The target was a SnoaL-like domain-containing protein from Bacteroidota. Its binding site took in helical residues from Pro35 to Thr41, the loop that follows them, a second helical stretch from Tyr57 to Lys64, and a largely nonpolar patch around Phe65, Ile89 and Met90, edged by Lys92.

Target sequence: MDHQKFAQTWVNVWNSHHLEDILSHYADDIEIITPMIAMATGGRESSLKGKEAVREYWRKALDKFPDLHFDLIHSTAGVDSIALFYKSIMDKHAVEVMFFNEDGKISRMYAHYD

The binder was a nanobody (VHH) with this starting sequence: EVQLVESGGGLVQPGGSLRLSCAASGFAFSLYAMSWVRQAPGKGLEWIGVISIFGNAYYNPSLKSLVTISRDNSKNTLYLQMNSLRAEDTATYYCARGQLGRSLRGPEAFDIWGQGTTVTVSS

Predicted complex (target, then binder):
């Protein structure tokens, strides 16, 4: 897999704000692990599992942040995985580590923020 | 500089109501869960509740019927509405910012605190 091409595609699709296009890169059993889930759930959860739960969370996030725009800084490849470093919303930097299933869909993702 | 400044405290009669405000500055308020905590004289900290970045609030079960937490991200302001106040609600009330990267459990979950505003409930 060309990790640099995937990273740019991922950033471009998020910058489109087209939720179903974003979700098309993810497995049905996707799990996202991110400190933003704790912020979104008042500390009740630190992850979400399943494409429907993730769809609802991202719909709310895109509605909340209509000017959302990511700038890719760097990407690196791992074992069936990629790490993206990018400028996120509200001047935060993010590192996301994503793991791919056999169908090439993201099945697990860990986000980190400064 | 990152700041939280509470206001709206004062003297109130039993059975009365009061709305506290917390003005936030110096950080991206809309990206943080926010909390209210109180400390009665001579007592420890008592968590009141937390409000998520999407506006969903979660409360200490013992206080749930007495309080409502809300936020206005356009004004960078957190609110605490208190009703049916009693003498035991006399306390200093603090707002606090949830620490990114931590579960929001316990006092270590909050990295920025306001100076507090005092509420006195007295007949």
């Amino acid at each position: 897999m060309d990790h640099q091409k995937f990273a740019q595609t991922w950033v471009n699709v998020w910058n489109s704000h087209h939720l179903e296009d974003i979700l098309s890169h993810y497995a049905d059993d996707i799990e996202i692990i991110t400190p933003m889930i704790a912020m979104a759930t008042g500390g009740r959860e630190s992850s979400l599992k399943g494409k429907e739960a993730v769809r609802e969370y991202w719909r709310k996030a895109l509605d909340k942040f209509p000017d959302l725009h990511f700038d890719l800084i760097h990407s690196t490849a791992g074992v069936d995985s990629i790490a993206l470093f990018y400028k996120s919303i509200m001047d935060k930097h993010a590192v996301e580590v994503m793991f791919f299933n056999e169908d090439g869909k993201i099945s697990r993702m860990y986000a980190h923020y400064d | 500089e990152v700041q939280l400044v509470e206001s709206g405290g004062g003297l109130v009669q039993p059975g009365g109501s009061l709305r506290l405000s917390c003005a936030a500055s110096g950080f991206a308020f809309s990206l943080y869960a926010m909390s209210w905590v109180r400390q009665a004289p001579g007592k420890g900290l008592e968590w009141i509740g937390v409000i998520s970045i999407f506006g969903n609030a979660y409360y200490n079960p013992s206080l749930k019927s007495l309080v409502t937490i809300s936020r206005d991200n356009s004004k960078n302001t957190l609110y605490l509405q208190m009703n049916s106040l009693r003498a035991e609600d006399t306390a200093t009330y603090y707002c606090a910012r949830g620490q990114l990267g931590r579960s929001l459990r316990g006092p270590e979950a909050f990295d920025i605190w306001g100076q507090g505003t005092t509420v006195t409930v007295s007949s």

All structures and binding outcomes described here were computed, and none was measured experimentally. Each variant was built on the best design so far and compared with it. Residues are numbered sequentially along each chain, not by an antibody scheme.

## Variant 1: I53V, Y58G, L100H

In the nanobody's CDR2, Ile53 lay against target Met39 and Ala40, and Tyr58 against Thr41, Gly42 and Arg44. Leu100 of CDR3 touched target Pro35, Met39 and Lys92. The calculation strongly disfavored mutating all three and gave no reliable binding pose. Loss of nonpolar surface was a plausible cause, though no single mutation could be blamed.

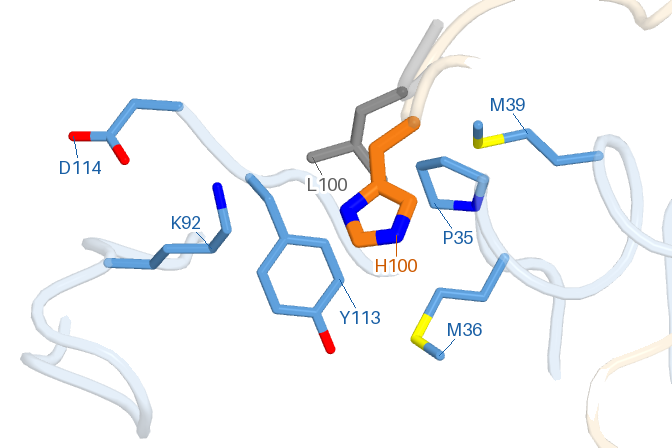
L100H near target Pro35, Met39 and Lys92, with the old side chain gray, the new one orange and target residues blue. Throughout, dashed lines are the polar contacts of just the one model drawn; the discussion ignores those that don't recur across predictions.

## Variant 2: A28M

This mutation lengthened Ala28, a CDR1 residue resting on target Met90. It was heavily disfavored, and the nanobody could no longer be placed with confidence. Methionine may have been too long for the space.

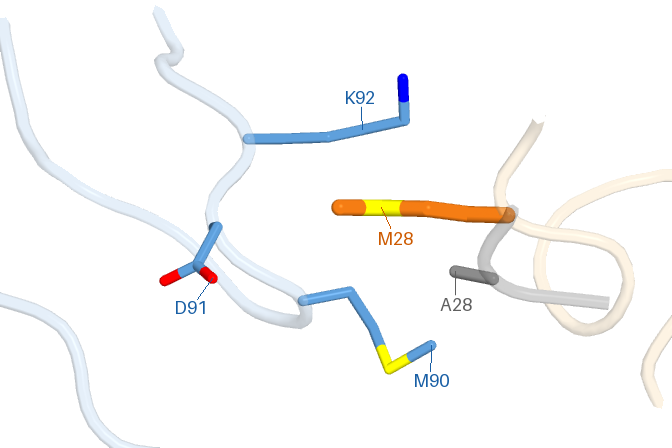
A28M beside target Met90, Asp91 and Lys92.

## Variant 3: L104H

Histidine replaced CDR3 Leu104, which covered target Ala38, Gly42 and Gly43. The calculation went firmly against it, leaving the pose uncertain. Alanine and glycine present a shallow surface that a polar ring perhaps fitted less well than leucine.

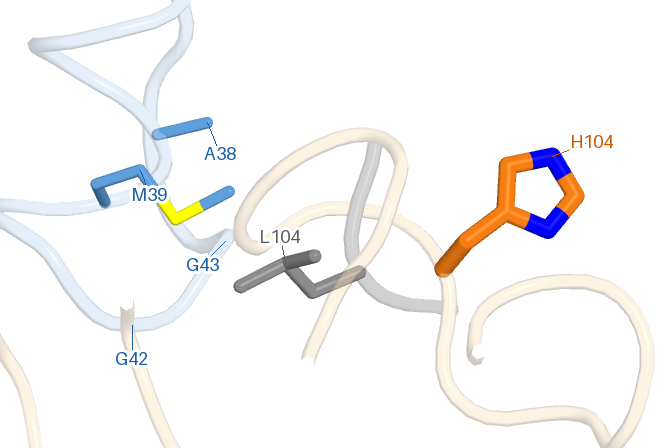
L104H superimposed on the earlier pose, near target Ala38, Gly42 and Gly43.

## Variant 4: I53F, R102I, R105H

Binder Ile53 shared a main-chain hydrogen bond with target Met39. In CDR3, Arg102 only grazed target Ala38, as Arg105 did Gly43 and Arg44. The combination was strongly disfavored and yielded no dependable complex. A phenyl ring might have crowded the paired backbones, but the arginine mutations could also have contributed.

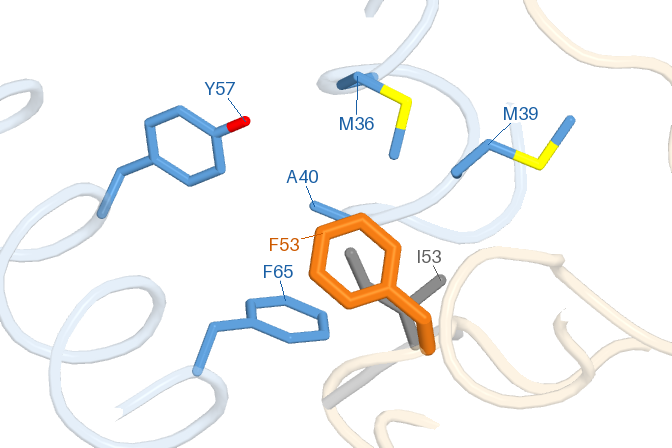
I53F laid onto the earlier pose, among target Met39, Ala40 and Phe65.

## Variant 5: L104R

Binder Leu104, over target Ala38, Gly42 and Gly43, was here exchanged for arginine. This was disfavored by a wide margin. With no trustworthy pose, one could only infer that a long, charged side chain substituted poorly for leucine's compact hydrocarbon.

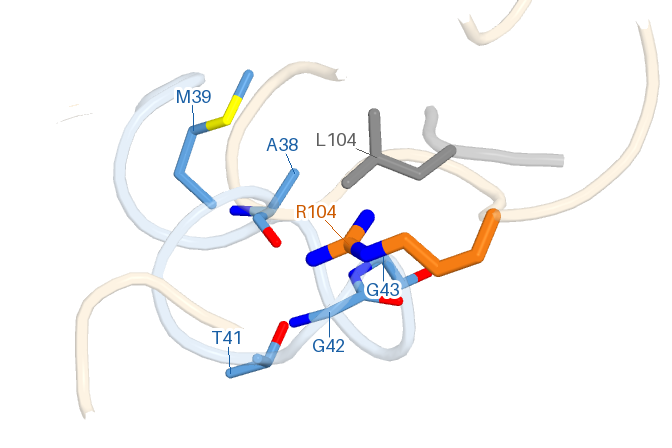
L104R superimposed on the earlier pose, near target Ala38, Gly42 and Gly43.

## Variant 6: S30V, L31V, F54Y

In CDR1, Ser30 brushed target Phe65 and Met90, while Leu31 lay against both, as well as Ile89 and Lys92. Phe54 of CDR2 sat among target Ala40, Tyr57, Lys60, Ala61 and Lys64. The calculation strongly disfavored the set and settled on no pose. Valine's shorter reach at position 31, or a hydroxyl added to the closely surrounded ring, could have been responsible.

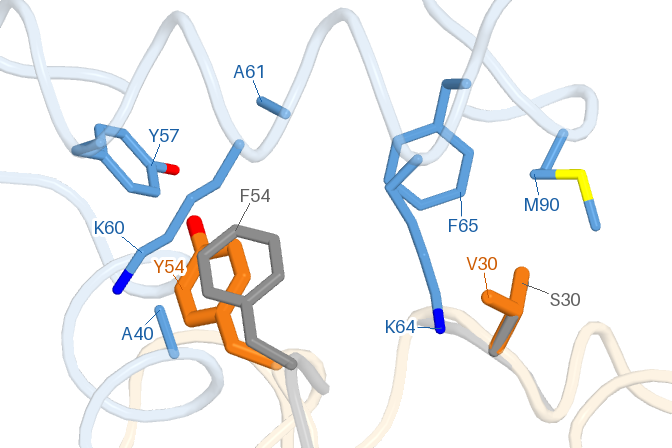
F54Y and S30V on the earlier pose, with target Tyr57, Lys60, Lys64, Phe65 and Met90.

## Variant 7: L31V, L104I, P107A

Binder Leu31 met the target's Phe65 patch and Leu104 its Gly42 loop, whereas Pro107 made no lasting contact. This variant too was heavily disfavored, so the starting design remained the best so far. No clear pose emerged, but β-branched replacements may have fitted poorly where the leucines had been.

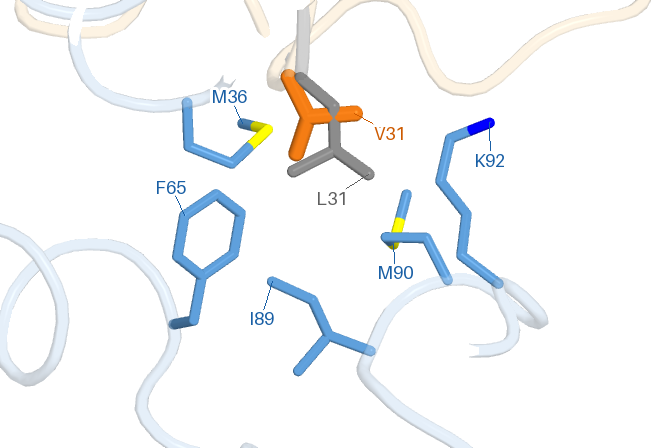
L31V laid onto the earlier pose, facing target Phe65, Ile89 and Met90.

## Variant 8: L31F, N56D, S103L

Binder Leu31 touched target Phe65, Ile89, Met90 and Lys92. Asn56 of CDR2 scarcely reached target Lys60, and Ser103 of CDR3 had no steady partner. The calculation strongly favored these mutations, and all three were carried forward.

Phe31 lay against target Met36, Phe65, Ile89 and Met90, a natural setting for an aromatic ring. Asp56 formed a salt bridge with target Lys60, and Leu103 met target Glu45 and Ser46. Binder Leu104 gained a main-chain hydrogen bond to target Gly43, although some contacts with target Gly42 and Lys64 lapsed. Broader coverage probably helped, but the credit could not be divided.

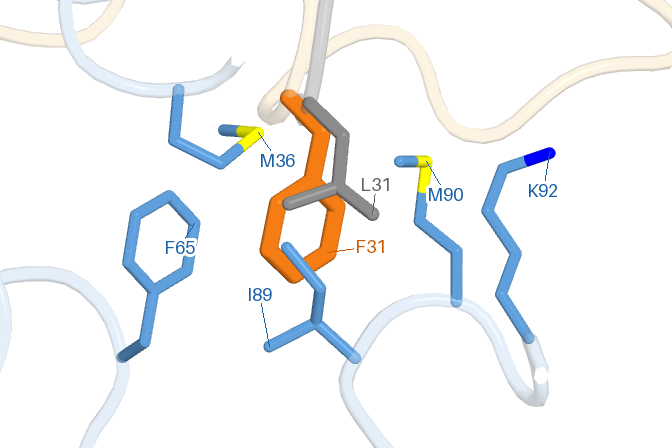
L31F among target Met36, Phe65, Ile89 and Met90.

## Variant 9: A28T

Threonine replaced binder Ala28, next to target Met90. The calculation was essentially indifferent, and alanine was retained. Thr28 kept the contact, while binder Phe31 lost touch with target Ile89. The position seemed to tolerate modest growth, though methionine had been disfavored in the starting design.

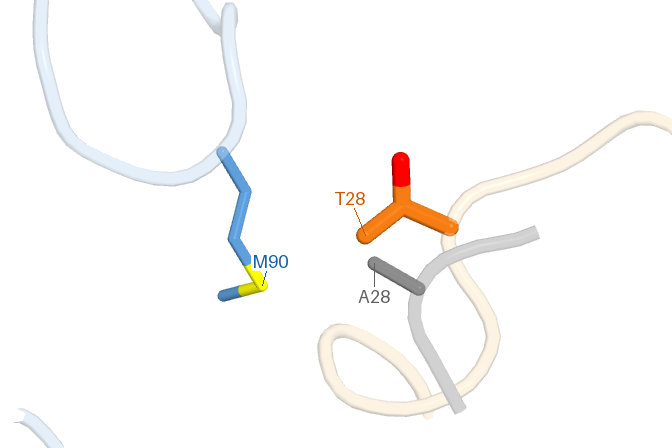
A28T beside target Met90.

## Variant 10: F31V, L100W, L104R

Binder Phe31 occupied the target's Phe65 patch, Leu100 touched its Met39 and Lys92, and Leu104 its Gly43. Together the mutations were strongly disfavored.

Trp100 spread onto target Pro35, Met36, Met90 and Tyr113, and Arg104 preserved the Gly43 contacts. Val31, however, no longer reached target Met36 or Ile89, and binder Ala28 left Met90. Poorer CDR1 packing may have outweighed anything the indole added.

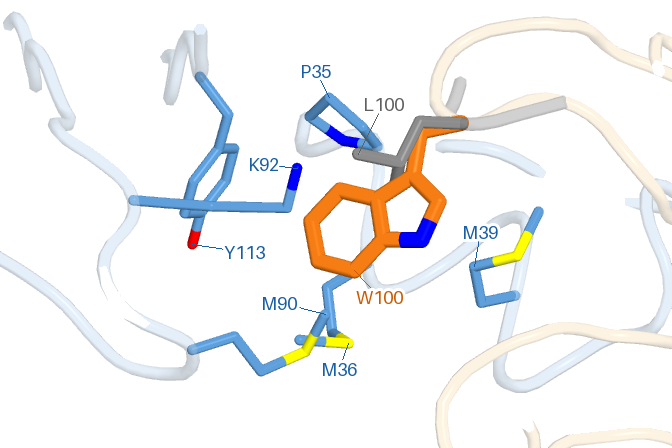
L100W among target Pro35, Met36, Met39, Met90, Lys92 and Tyr113.

## Variant 11: V50Y, S52L, L100Y

Binder Val50 touched target Gly42, Ser52 hydrogen-bonded to the backbone of target Ala40, and Leu100 met target Met39 and Lys92. Enlarging all three was sharply disfavored.

Tyr50 stayed on Gly42, Leu52 spread over target Met39 to Gly42 without the hydrogen bond, and Tyr100 traded target Lys92 for Pro35, Met36 and Met90. The salt bridge from binder Asp56 disappeared, as did contacts made by its Tyr32 and Tyr58, suggesting that the added bulk displaced neighbors.

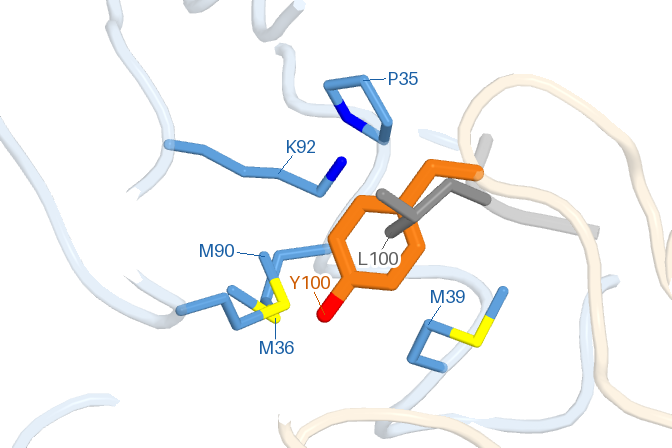
L100Y near target Pro35, Met36, Met39 and Met90.

## Variant 12: L100D

This mutation put a carboxylate where binder Leu100 had touched target Met39 and Lys92. It was strongly disfavored by the calculation.

Asp100 still touched Met39 and formed a salt bridge with Lys92, but binder Ala28, Phe31 and Ala33 lost target Met90, Ile89 and Met39, respectively. The ion pair probably could not repay the cost of stripping water from a charge beside methionine.

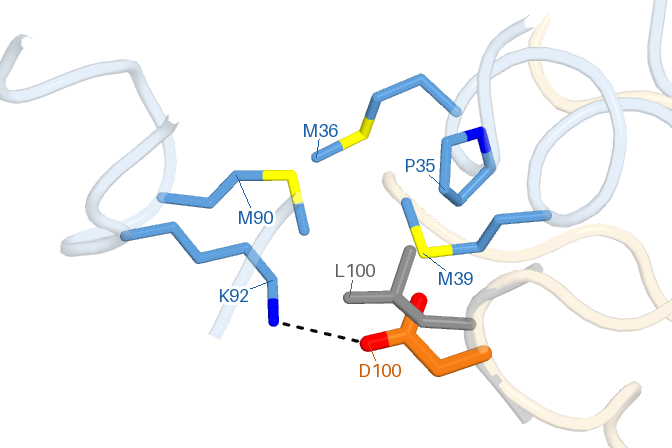
L100D near target Met39, Met90 and Lys92.

## Variant 13: G98L

Gly98 of CDR3, in only glancing contact with target Met39, became leucine. The calculation favored this by a large margin, making it the best design so far.

Leu98 settled against Met39, and binder Leu100 reached target Tyr113. Leucine likely filled vacant space beside the nonpolar methionine side chain. The gain came despite loss of the salt bridge between binder Asp56 and target Lys60.

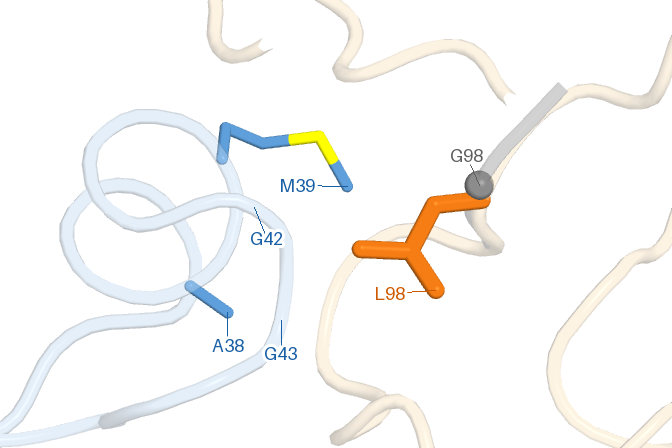
G98L beside target Ala38, Met39, Gly42 and Gly43.

## Variant 14: Y32W, I53N, Y58R

Binder Tyr32 touched target Met39 and Met90, Ile53 touched target Met39, Ala40 and Phe65, and Tyr58 leaned on target Arg44. The variant was neither favored nor disfavored and was not kept.

Trp32 held the same partners. Asn53 lost Ala40 and Phe65 but retained the main-chain bond to Met39. Arg58 hydrogen-bonded to the backbone of target Gly42 while bringing its positive charge near that of Arg44. Gains and losses may have canceled.

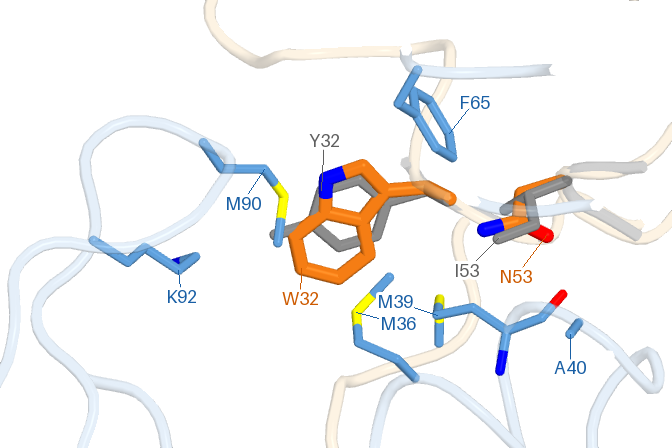
I53N and Y32W with target Met39, Ala40, Phe65 and Met90.

## Variant 15: Y32I, V50Y, L98Y

Binder Tyr32 spanned target Met39 and Met90, while Val50 rested on target Gly42 and Leu98 on Met39. The calculation heavily disfavored their replacement.

Ile32 lost Met90, Tyr50 hydrogen-bonded to the backbone of target Thr41, and Tyr98 extended to target Gly42 and Gly43. Binder Asp56 regained its salt bridge, but Ala28, Tyr58 and Leu100 shed contacts, and Arg105 approached the like-charged target Arg44. Two new rings over Gly42 may have forced the interface to shift.

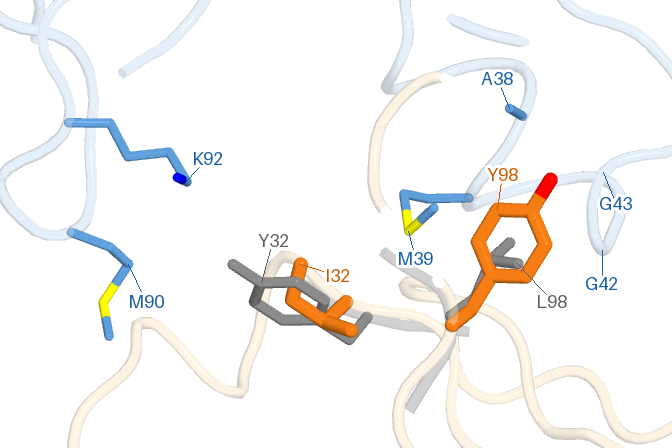
L98Y and Y32I with target Met39, Gly42, Gly43 and Met90.

## Variant 16: A33V

Valine replaced Ala33 of CDR1, which abutted target Met39. The mutation was plainly disfavored. Val33 added a contact with target Gly42, and binder Tyr58 and Leu100 also found new partners, yet binder Tyr32 lost Met39 and Leu100 lost target Pro35. The extra methyl groups apparently disturbed an already close fit.

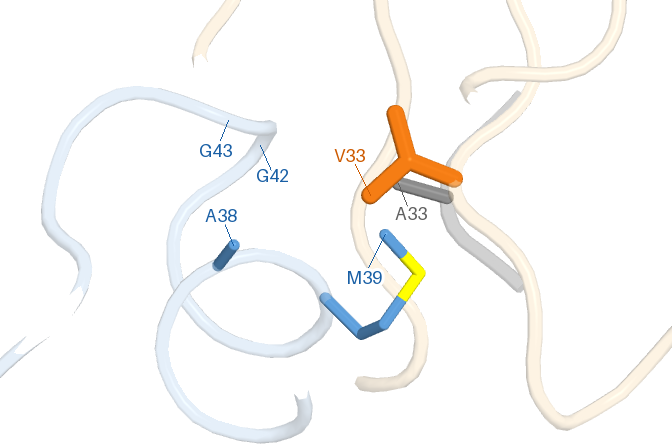
A33V beside target Met39 and Gly42.

## Variant 17: A33S, S52Q, F54I

Binder Ala33 touched target Met39, Ser52 touched target Ala40, and Phe54 lay between Ala40 and the target helix bearing Tyr57 and Lys64. The mutations were strongly disfavored, and no credible pose remained. Removing the ring was one possible cause, as were polarity at position 33 and length at 52.

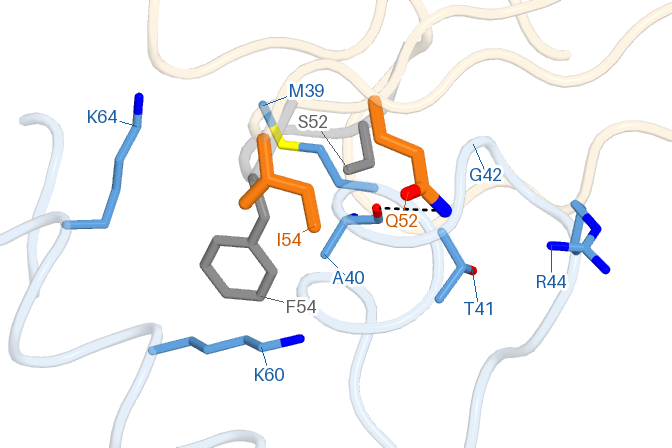
S52Q and F54I near target Ala40, Thr41, Lys60 and Lys64.

## The resulting design

Variant 13 was the best overall. It carried L31F, N56D, G98L and S103L and was predicted to bind far better than the starting design.

Its sequence: EVQLVESGGGLVQPGGSLRLSCAASGFAFSFYAMSWVRQAPGKGLEWIGVISIFGDAYYNPSLKSLVTISRDNSKNTLYLQMNSLRAEDTATYYCARLQLGRLLRGPEAFDIWGQGTTVTVSS

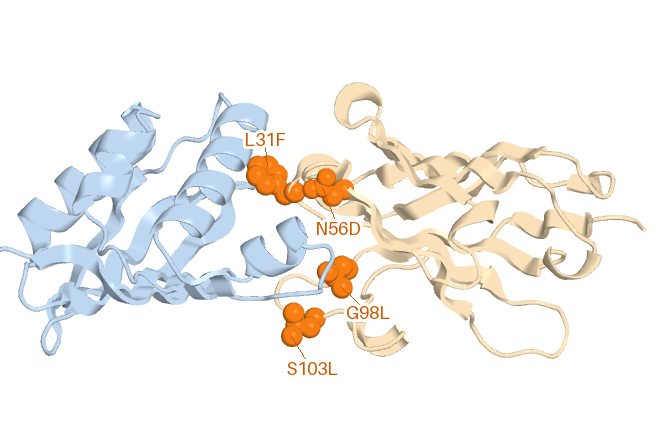
The final complex, with the target pale blue, the binder pale orange and side chains that differ from the start as orange spheres.

## What the predictions favored

The predictions favored a close, nonpolar enclosure of target Met39, made by binder Tyr32, Ala33, Ile53, Leu98 and Leu100. Single mutations gave the clearest evidence: leucine was preferred to glycine at 98 and to aspartate at 100, and alanine to valine at 33.

Around this center, the preferred binder placed Phe31 on target Phe65, Ile89 and Met90, Phe54 against the helix bearing Lys64, and Leu103 on target Glu45 and Ser46. It also kept compact residues at 50 and 52, although all these positions were tested only in combinations. Leucine suited position 104, and a small side chain suited 28. Main-chain hydrogen bonds joined binder 53 to target Met39 and binder 104 to target Gly43.

The changes to avoid were methionine at 28, a negative charge at 100, histidine or arginine at 104 and, less certainly, valine at 31 or large rings at 50, 98 and 100. Extra contacts or a salt bridge did not ensure better predicted binding when the surrounding packing suffered.